Antibody Fv variants against an Arc-like DNA binding domain-containing protein

The target is an Arc-like DNA binding domain-containing protein: MAGKKSFVLRIDPRDYAALEKWAADEFRSVNGQLEWILNKALKEAGRKRASSDSGDSTSDVSDTDE

The starting Fv, with heavy (H:) and light (L:) chains each numbered sequentially: VH: QITLKESGPTLVKPTQTLTLTCTVSGFSLTSHNVHWIRQPPGKALEWLGVIDPKGNPRYNAAFMSRLTITKDNSKNQVVLTMNNMDPVDTATYYCARQDGDSDVLDYWGQGTLVTVSS VL: DIQMTQSPSSLSASVGDRVTITCKASQDIYIDLAWYQQKPGKAPKLLIYDATYRATGVPDRFSGSGYGTDFTFTISSLQPEDIATYFCQQYDRPPYTFGQGTKLEIK

Predicted structure:
Amino acid sequence: MAGKKSFVLRIDPRDYAALEKWAADEFRSVNGQLEWILNKALKEAGRKRASSDSGDSTSDVSDTDE
Amino acid sequence: QITLKESGPTLVKPTQTLTLTCTVSGFSLTSHNVHWIRQPPGKALEWLGVIDPKGNPRYNAAFMSRLTITKDNSKNQVVLTMNNMDPVDTATYYCARQDGDSDVLDYWGQGTLVTVSS
Amino acid sequence: DIQMTQSPSSLSASVGDRVTITCKASQDIYIDLAWYQQKPGKAPKLLIYDATYRATGVPDRFSGSGYGTDFTFTISSLQPEDIATYFCQQYDRPPYTFGQGTKLEIK
């Protein structure tokens, strides 16, 4: 898998509604809002890794079922 | 096919109001943000603003005193209105779609050149 | 507002050369960075999104890297049809902002 990691997130509908509202207020998709929250939380927890940056990979363009 | 197309006047006199219409096809204005961007000749792209699926706009602070973005979901149209045009506002104006997952501006209209001159 | 500083402003290279363009964000934008190609009289064409992913139909010679504030765009082997201006753009948060562009010429 050359791209972003995908997984299924199941959360309380009330939390999803709050997330949707927050994303809309920021003019982001729900996915974009989650990525922003996660990036912030990982930085605050000291769990961001410089060497985990996938930006250096020449992506082996993963086969996409398009 | 996802398409966006800008239409409106190509020549505007200083102090006049510019109105441009972005007509979209292949997606719903109730599901995607649409942006307006301009490019003065030979210069960088400038973001003007965005309108969300519910019709809420947000504007670049540099333009917000003269800028209004509205839409009509049933006509598939997003409308840019910019008051008090000046020769420095001469630019190619684009509308673009925001992808619903990555948030990138993935589809752009062909653009329309608006010249502001006496 | 997040300022995008692109370098160089112009670049001249030969067919087959490796070309590198950089873009620096004034604040952390995670991976929410795109690279566009623009030919005269045309709309920008998306090449790279989320810093590293090629858009559909974009040749393998185009690549991107970076995370946070420092981003790099590379053409591994320059082709004649790559004459254009290249822009970076952040879309982490409004206002969306663009680099000033790099004009690429073949010498």

All structures and binding effects here are model predictions, and experiments might show something different.

The H:P57T variant is predicted to gain affinity. In CDR-H2, proline and threonine alike only graze target Phe27, but the pose shifts and neighbouring H:Arg58 gains a hydrogen bond to the backbone of target Asp25. Removing the rigid proline may free the loop to position that arginine. This variant becomes the template.

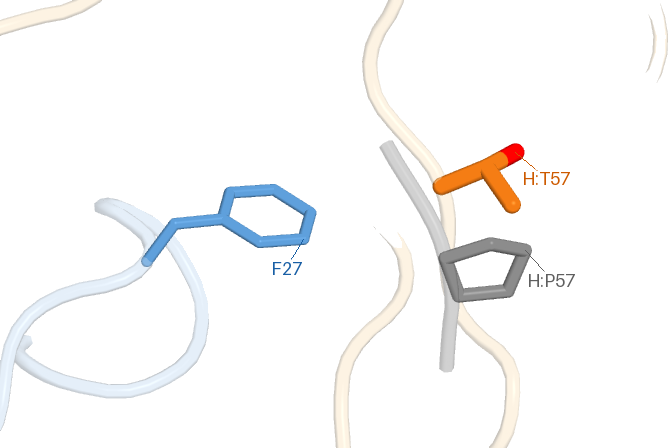
H:P57T near target Phe27, with the old side chain in gray, the new one in orange and the target in blue. The close-ups each come from a single predicted structure, whose polar contacts are dashed; only those that persist from model to model count as bonds in the text.

If the template takes on H:G100R, its predicted engagement with the target is impaired. This CDR-H3 position has only marginal contact with target Ser29 before and after. The binder moves, however, and H:Asn33 loses its hydrogen bond to the backbone of target Phe27. Arginine's bulk or charge may unsettle the loop, and glycine stays.

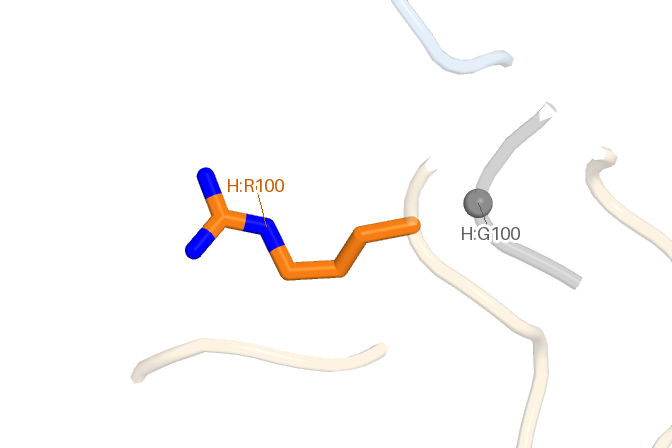
H:G100R, with no target residue close enough to be drawn.

If H:D103I is introduced, binding is expected to weaken sharply. H:Asp103 in CDR-H3 lies against target Arg28 and Ser29 and hydrogen-bonds to the serine's backbone and side chain. Isoleucine retains the arginine contact but cannot make those bonds. The shifted pose adds a salt bridge from H:Arg58 to target Glu26 and a hydrogen bond from H:Asp101 to target Ser29, which evidently do not compensate. The mutation is dropped.

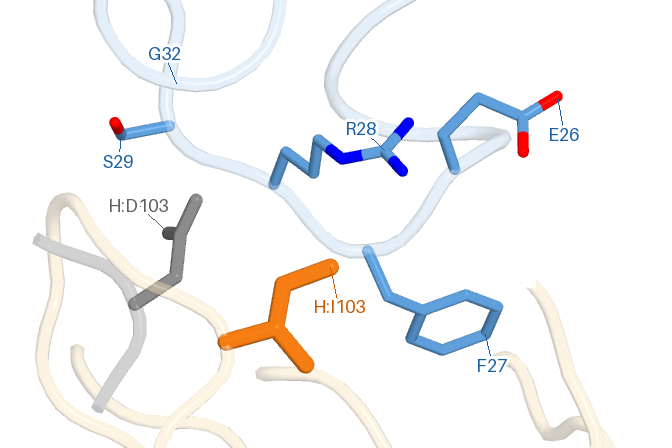
H:D103I among target Glu26, Phe27, Arg28, Ser29 and Gly32.

Upon L:T52D, the modelled complex forms about as readily. The CDR-L2 threonine has no lasting target contact, while aspartate rests against target Met1. Touching a probably mobile chain end seems to add little, and the template is unchanged.

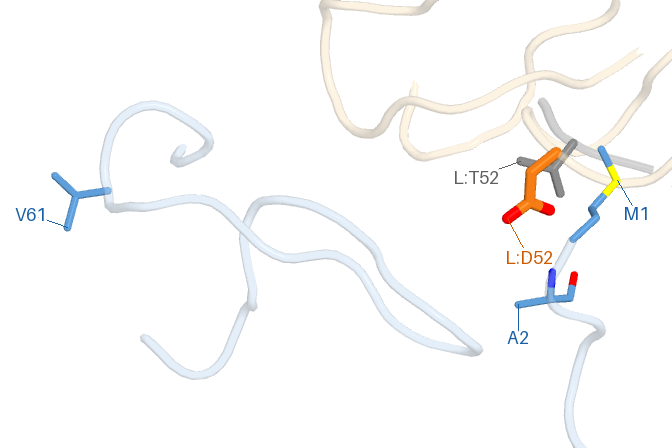
L:T52D with target Met1, Ala2 and Val61.

The model says L:P94L strengthens the interface. The CDR-L3 proline only brushes target Glu26, whereas leucine, with a shift in pose, settles against target Phe27. That residue already meets H:Val50, H:Asp52 and H:Arg58, so the longer nonpolar side chain plausibly helps bury its ring from the light-chain side. The template now carries H:P57T/L:P94L.

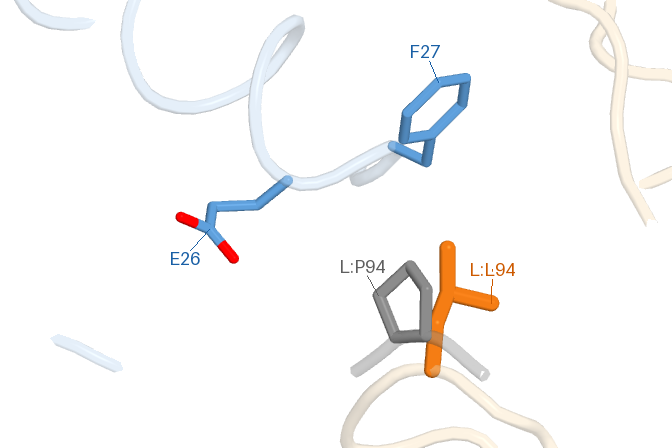
L:P94L beside target Glu26 and Phe27.

The predicted interface after H:G100N is about as stable as before. Asparagine, like glycine, just skims target Ser29. Glycine therefore seems dispensable, and the earlier penalty more likely reflects arginine's length or charge than the mere presence of a side chain. The template keeps glycine.

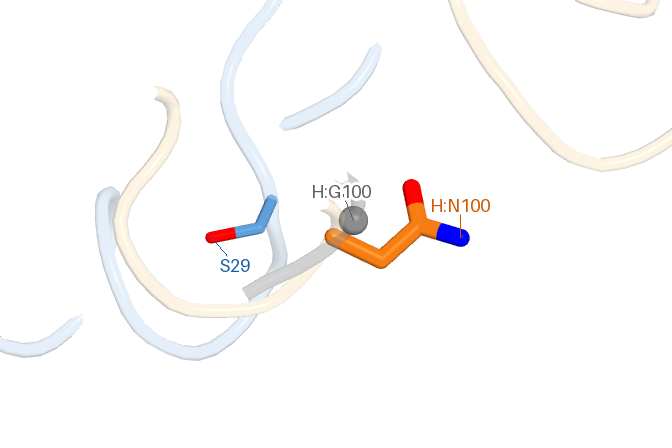
H:G100N near target Ser29.

The H:S102I variant roughly keeps its predicted affinity. Although its CDR-H3 neighbours both engage the target, neither serine nor isoleucine makes a persistent contact here. The added hydrophobic surface apparently finds no partner, and the mutation is not carried forward.

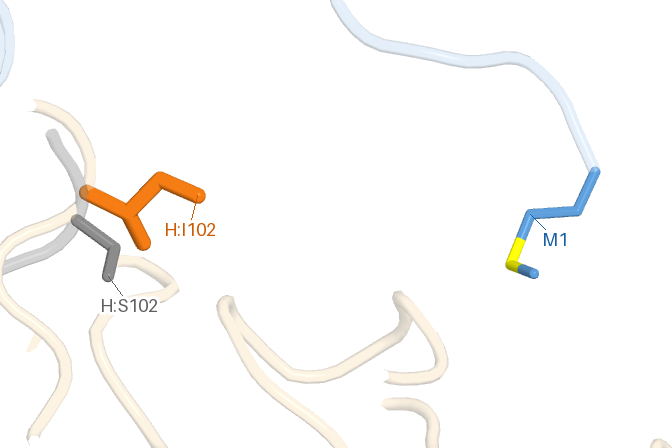
H:S102I shown with target Met1.

If the template takes on L:Q27N, its engagement with the target is expected to be preserved. This shortens an amide side chain in CDR-L1 that holds no steady contact with the target at either length. Glutamine is retained.

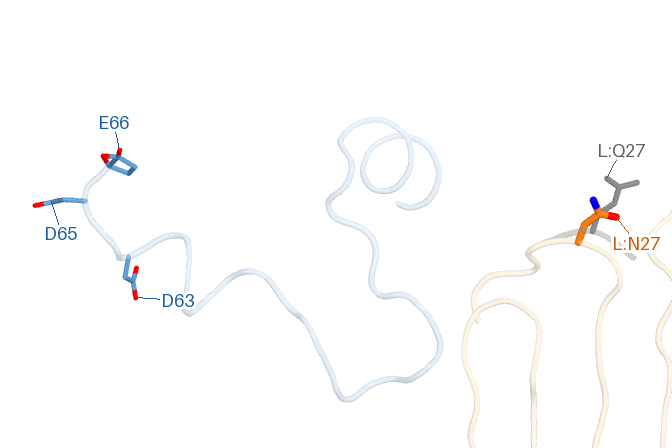
L:Q27N with target Asp63, Asp65 and Glu66.

If H:D103S is introduced, computed binding becomes far weaker. Serine scarcely reaches target Arg28 and Ser29, and the aspartate's hydrogen bonds to the latter disappear. A small polar residue thus fails here, as hydrophobic isoleucine does, suggesting that the site needs the reach and hydrogen-bond acceptors of the carboxylate. Aspartate stays.

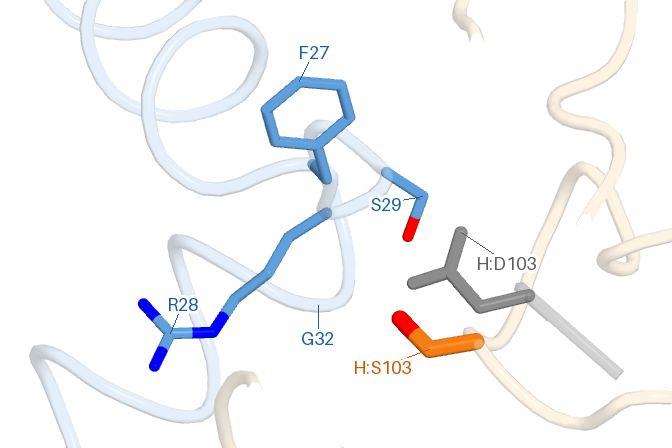
H:D103S among target Phe27, Arg28, Ser29 and Gly32.

Upon L:Y96L, the complex is predicted to form about as readily. The CDR-L3 tyrosine makes a glancing contact with target Phe27, and leucine makes no consistent contact at all. This ring seems peripheral to the pocket around the phenylalanine. The template stands.

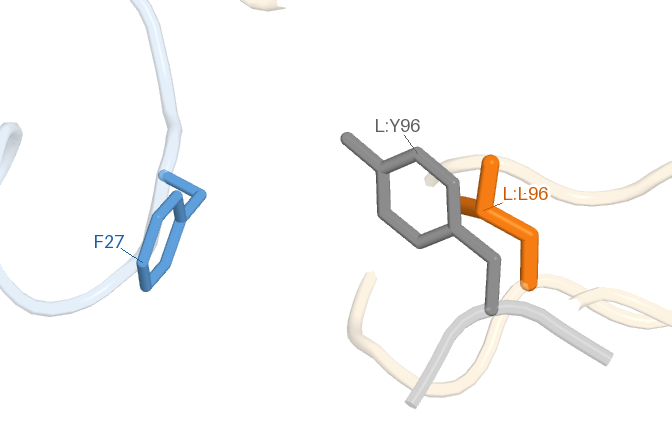
L:Y96L near target Phe27.

The model says L:Y49F leaves the interface essentially intact. Removing the hydroxyl from this framework tyrosine costs only a faint contact with target Met1, again suggesting that the target's first residue contributes little. The mutation is set aside.

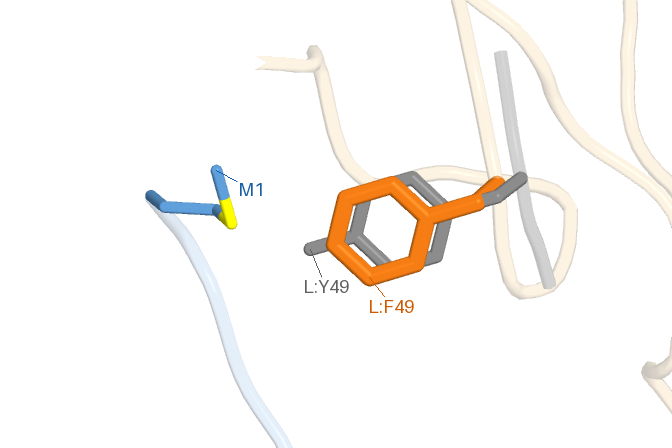
L:Y49F near target Met1.

The modelled interface after L:D32F is more stable. In CDR-L1, L:Asp32 places a negative charge close to target Glu35, while phenylalanine lies against both that glutamate and target Trp36. Relief of repulsion and new aromatic packing may each help, and this variant cannot separate them. The gain comes even though L:Asp50 now sits near target Glu35 and L:Tyr67 loses its hydrogen bond to target Lys48. The template becomes H:P57T/L:P94L/L:D32F.

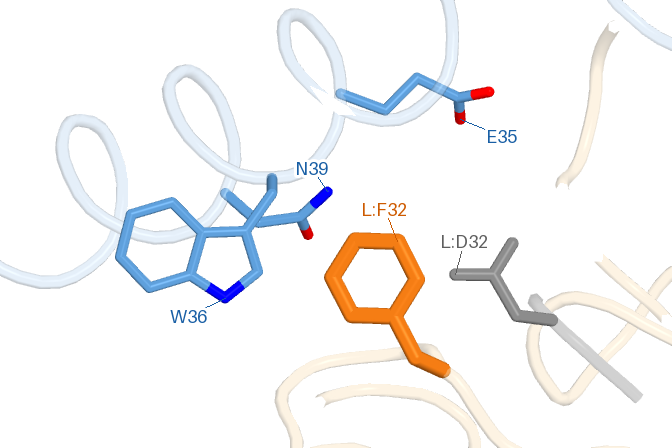
L:D32F beside target Glu35, Trp36 and Asn39.

The H:R58Y variant loses predicted affinity. Tyrosine preserves this CDR-H2 position's contact with target Phe27 but lacks the arginine's hydrogen bond to the backbone of target Asp25. The pose shifts, with L:Tyr67 regaining its bond to target Lys48 and leaving target Ser51. The missing backbone bond is a likely cause, since it also accompanies the gain from H:P57T. Arginine stays.

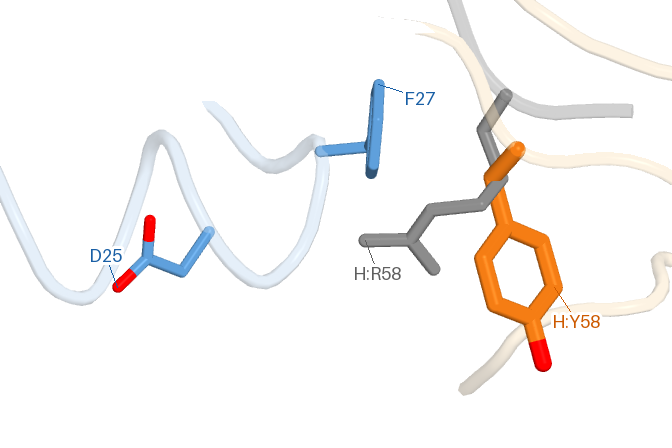
H:R58Y with target Asp25 and Phe27.

If the template takes on L:Y30W, its modelled engagement is largely preserved. Tyrosine and tryptophan at this CDR-L1 position cover the same helical patch of target Trp36, Asn39, Lys40 and Lys43. L:Tyr67 adds a hydrogen bond to the backbone of target Asn39, without clear benefit. The larger ring is not adopted.

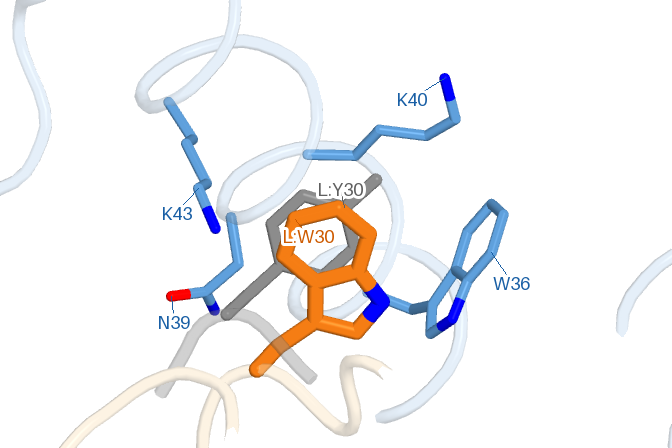
L:Y30W with target Trp36, Asn39, Lys40 and Lys43.

If L:Y30V is introduced, binding is predicted to stay about the same. Valine still touches target Asn39 and Lys40 but gives up target Trp36 and Lys43. As the pose shifts, L:Phe32 parts from target Glu35, and L:Tyr67 trades target Ser51 for Lys43. That trade may compensate in part, though the contacts do not fully explain the tolerance. Tyrosine is kept.

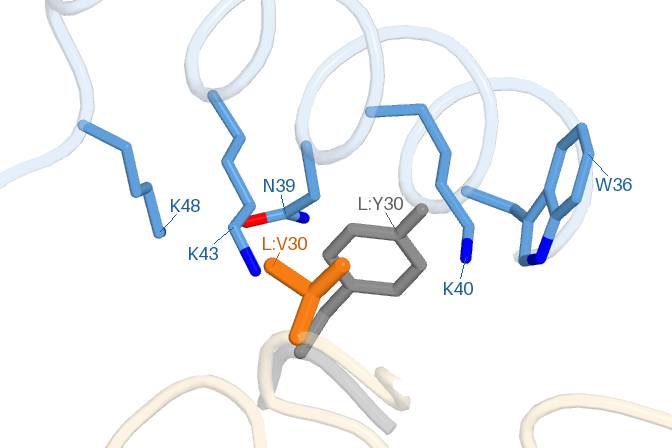
L:Y30V with target Trp36, Asn39, Lys40, Lys43 and Lys48.

The best design overall is H:P57T/L:P94L/L:D32F. It is predicted to bind far better than the starting Fv, with moderate confidence in the modelled interface.

Its sequence: VH: QITLKESGPTLVKPTQTLTLTCTVSGFSLTSHNVHWIRQPPGKALEWLGVIDPKGNTRYNAAFMSRLTITKDNSKNQVVLTMNNMDPVDTATYYCARQDGDSDVLDYWGQGTLVTVSS VL: DIQMTQSPSSLSASVGDRVTITCKASQDIYIFLAWYQQKPGKAPKLLIYDATYRATGVPDRFSGSGYGTDFTFTISSLQPEDIATYFCQQYDRLPYTFGQGTKLEIK

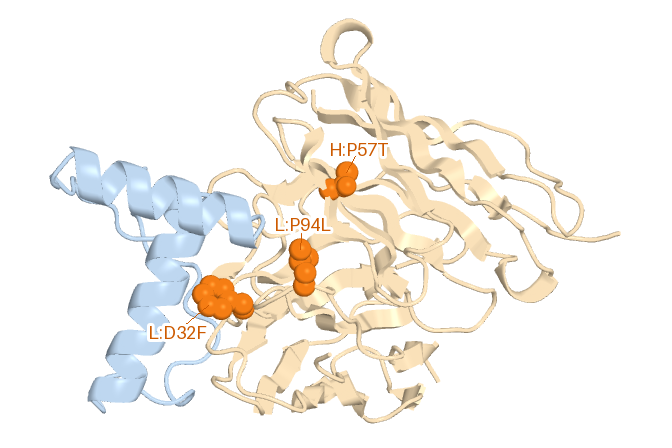
The whole final complex, with the target in pale blue, the binder in pale orange and the side chains that differ from the start as orange spheres.

The predictions favor a binder that grips the target loop from Phe27 to Ser29 through both hydrogen bonds and packing. H:Asp103 is the most sensitive position tested, with aspartate strongly preferred over isoleucine or serine opposite target Ser29. Around target Phe27, they favor nonpolar L:Leu94, along with H:Thr57 and an H:Arg58 that can donate a hydrogen bond to the target backbone. H:Asn33, H:Gln98 and H:Asp101 also bond to this loop, although their own replacement is untested.

Against the target helix bearing Glu35 and Trp36, the predictions prefer neutral, aromatic L:Phe32 to an acid, while L:Tyr30 can give way to a larger ring or to valine. They argue against proline at H:57 or L:94, arginine at H:100, and exchanging a hydrogen bond to the target backbone for packing alone. Changes near target Met1, or at positions that remain out of contact, make little predicted difference.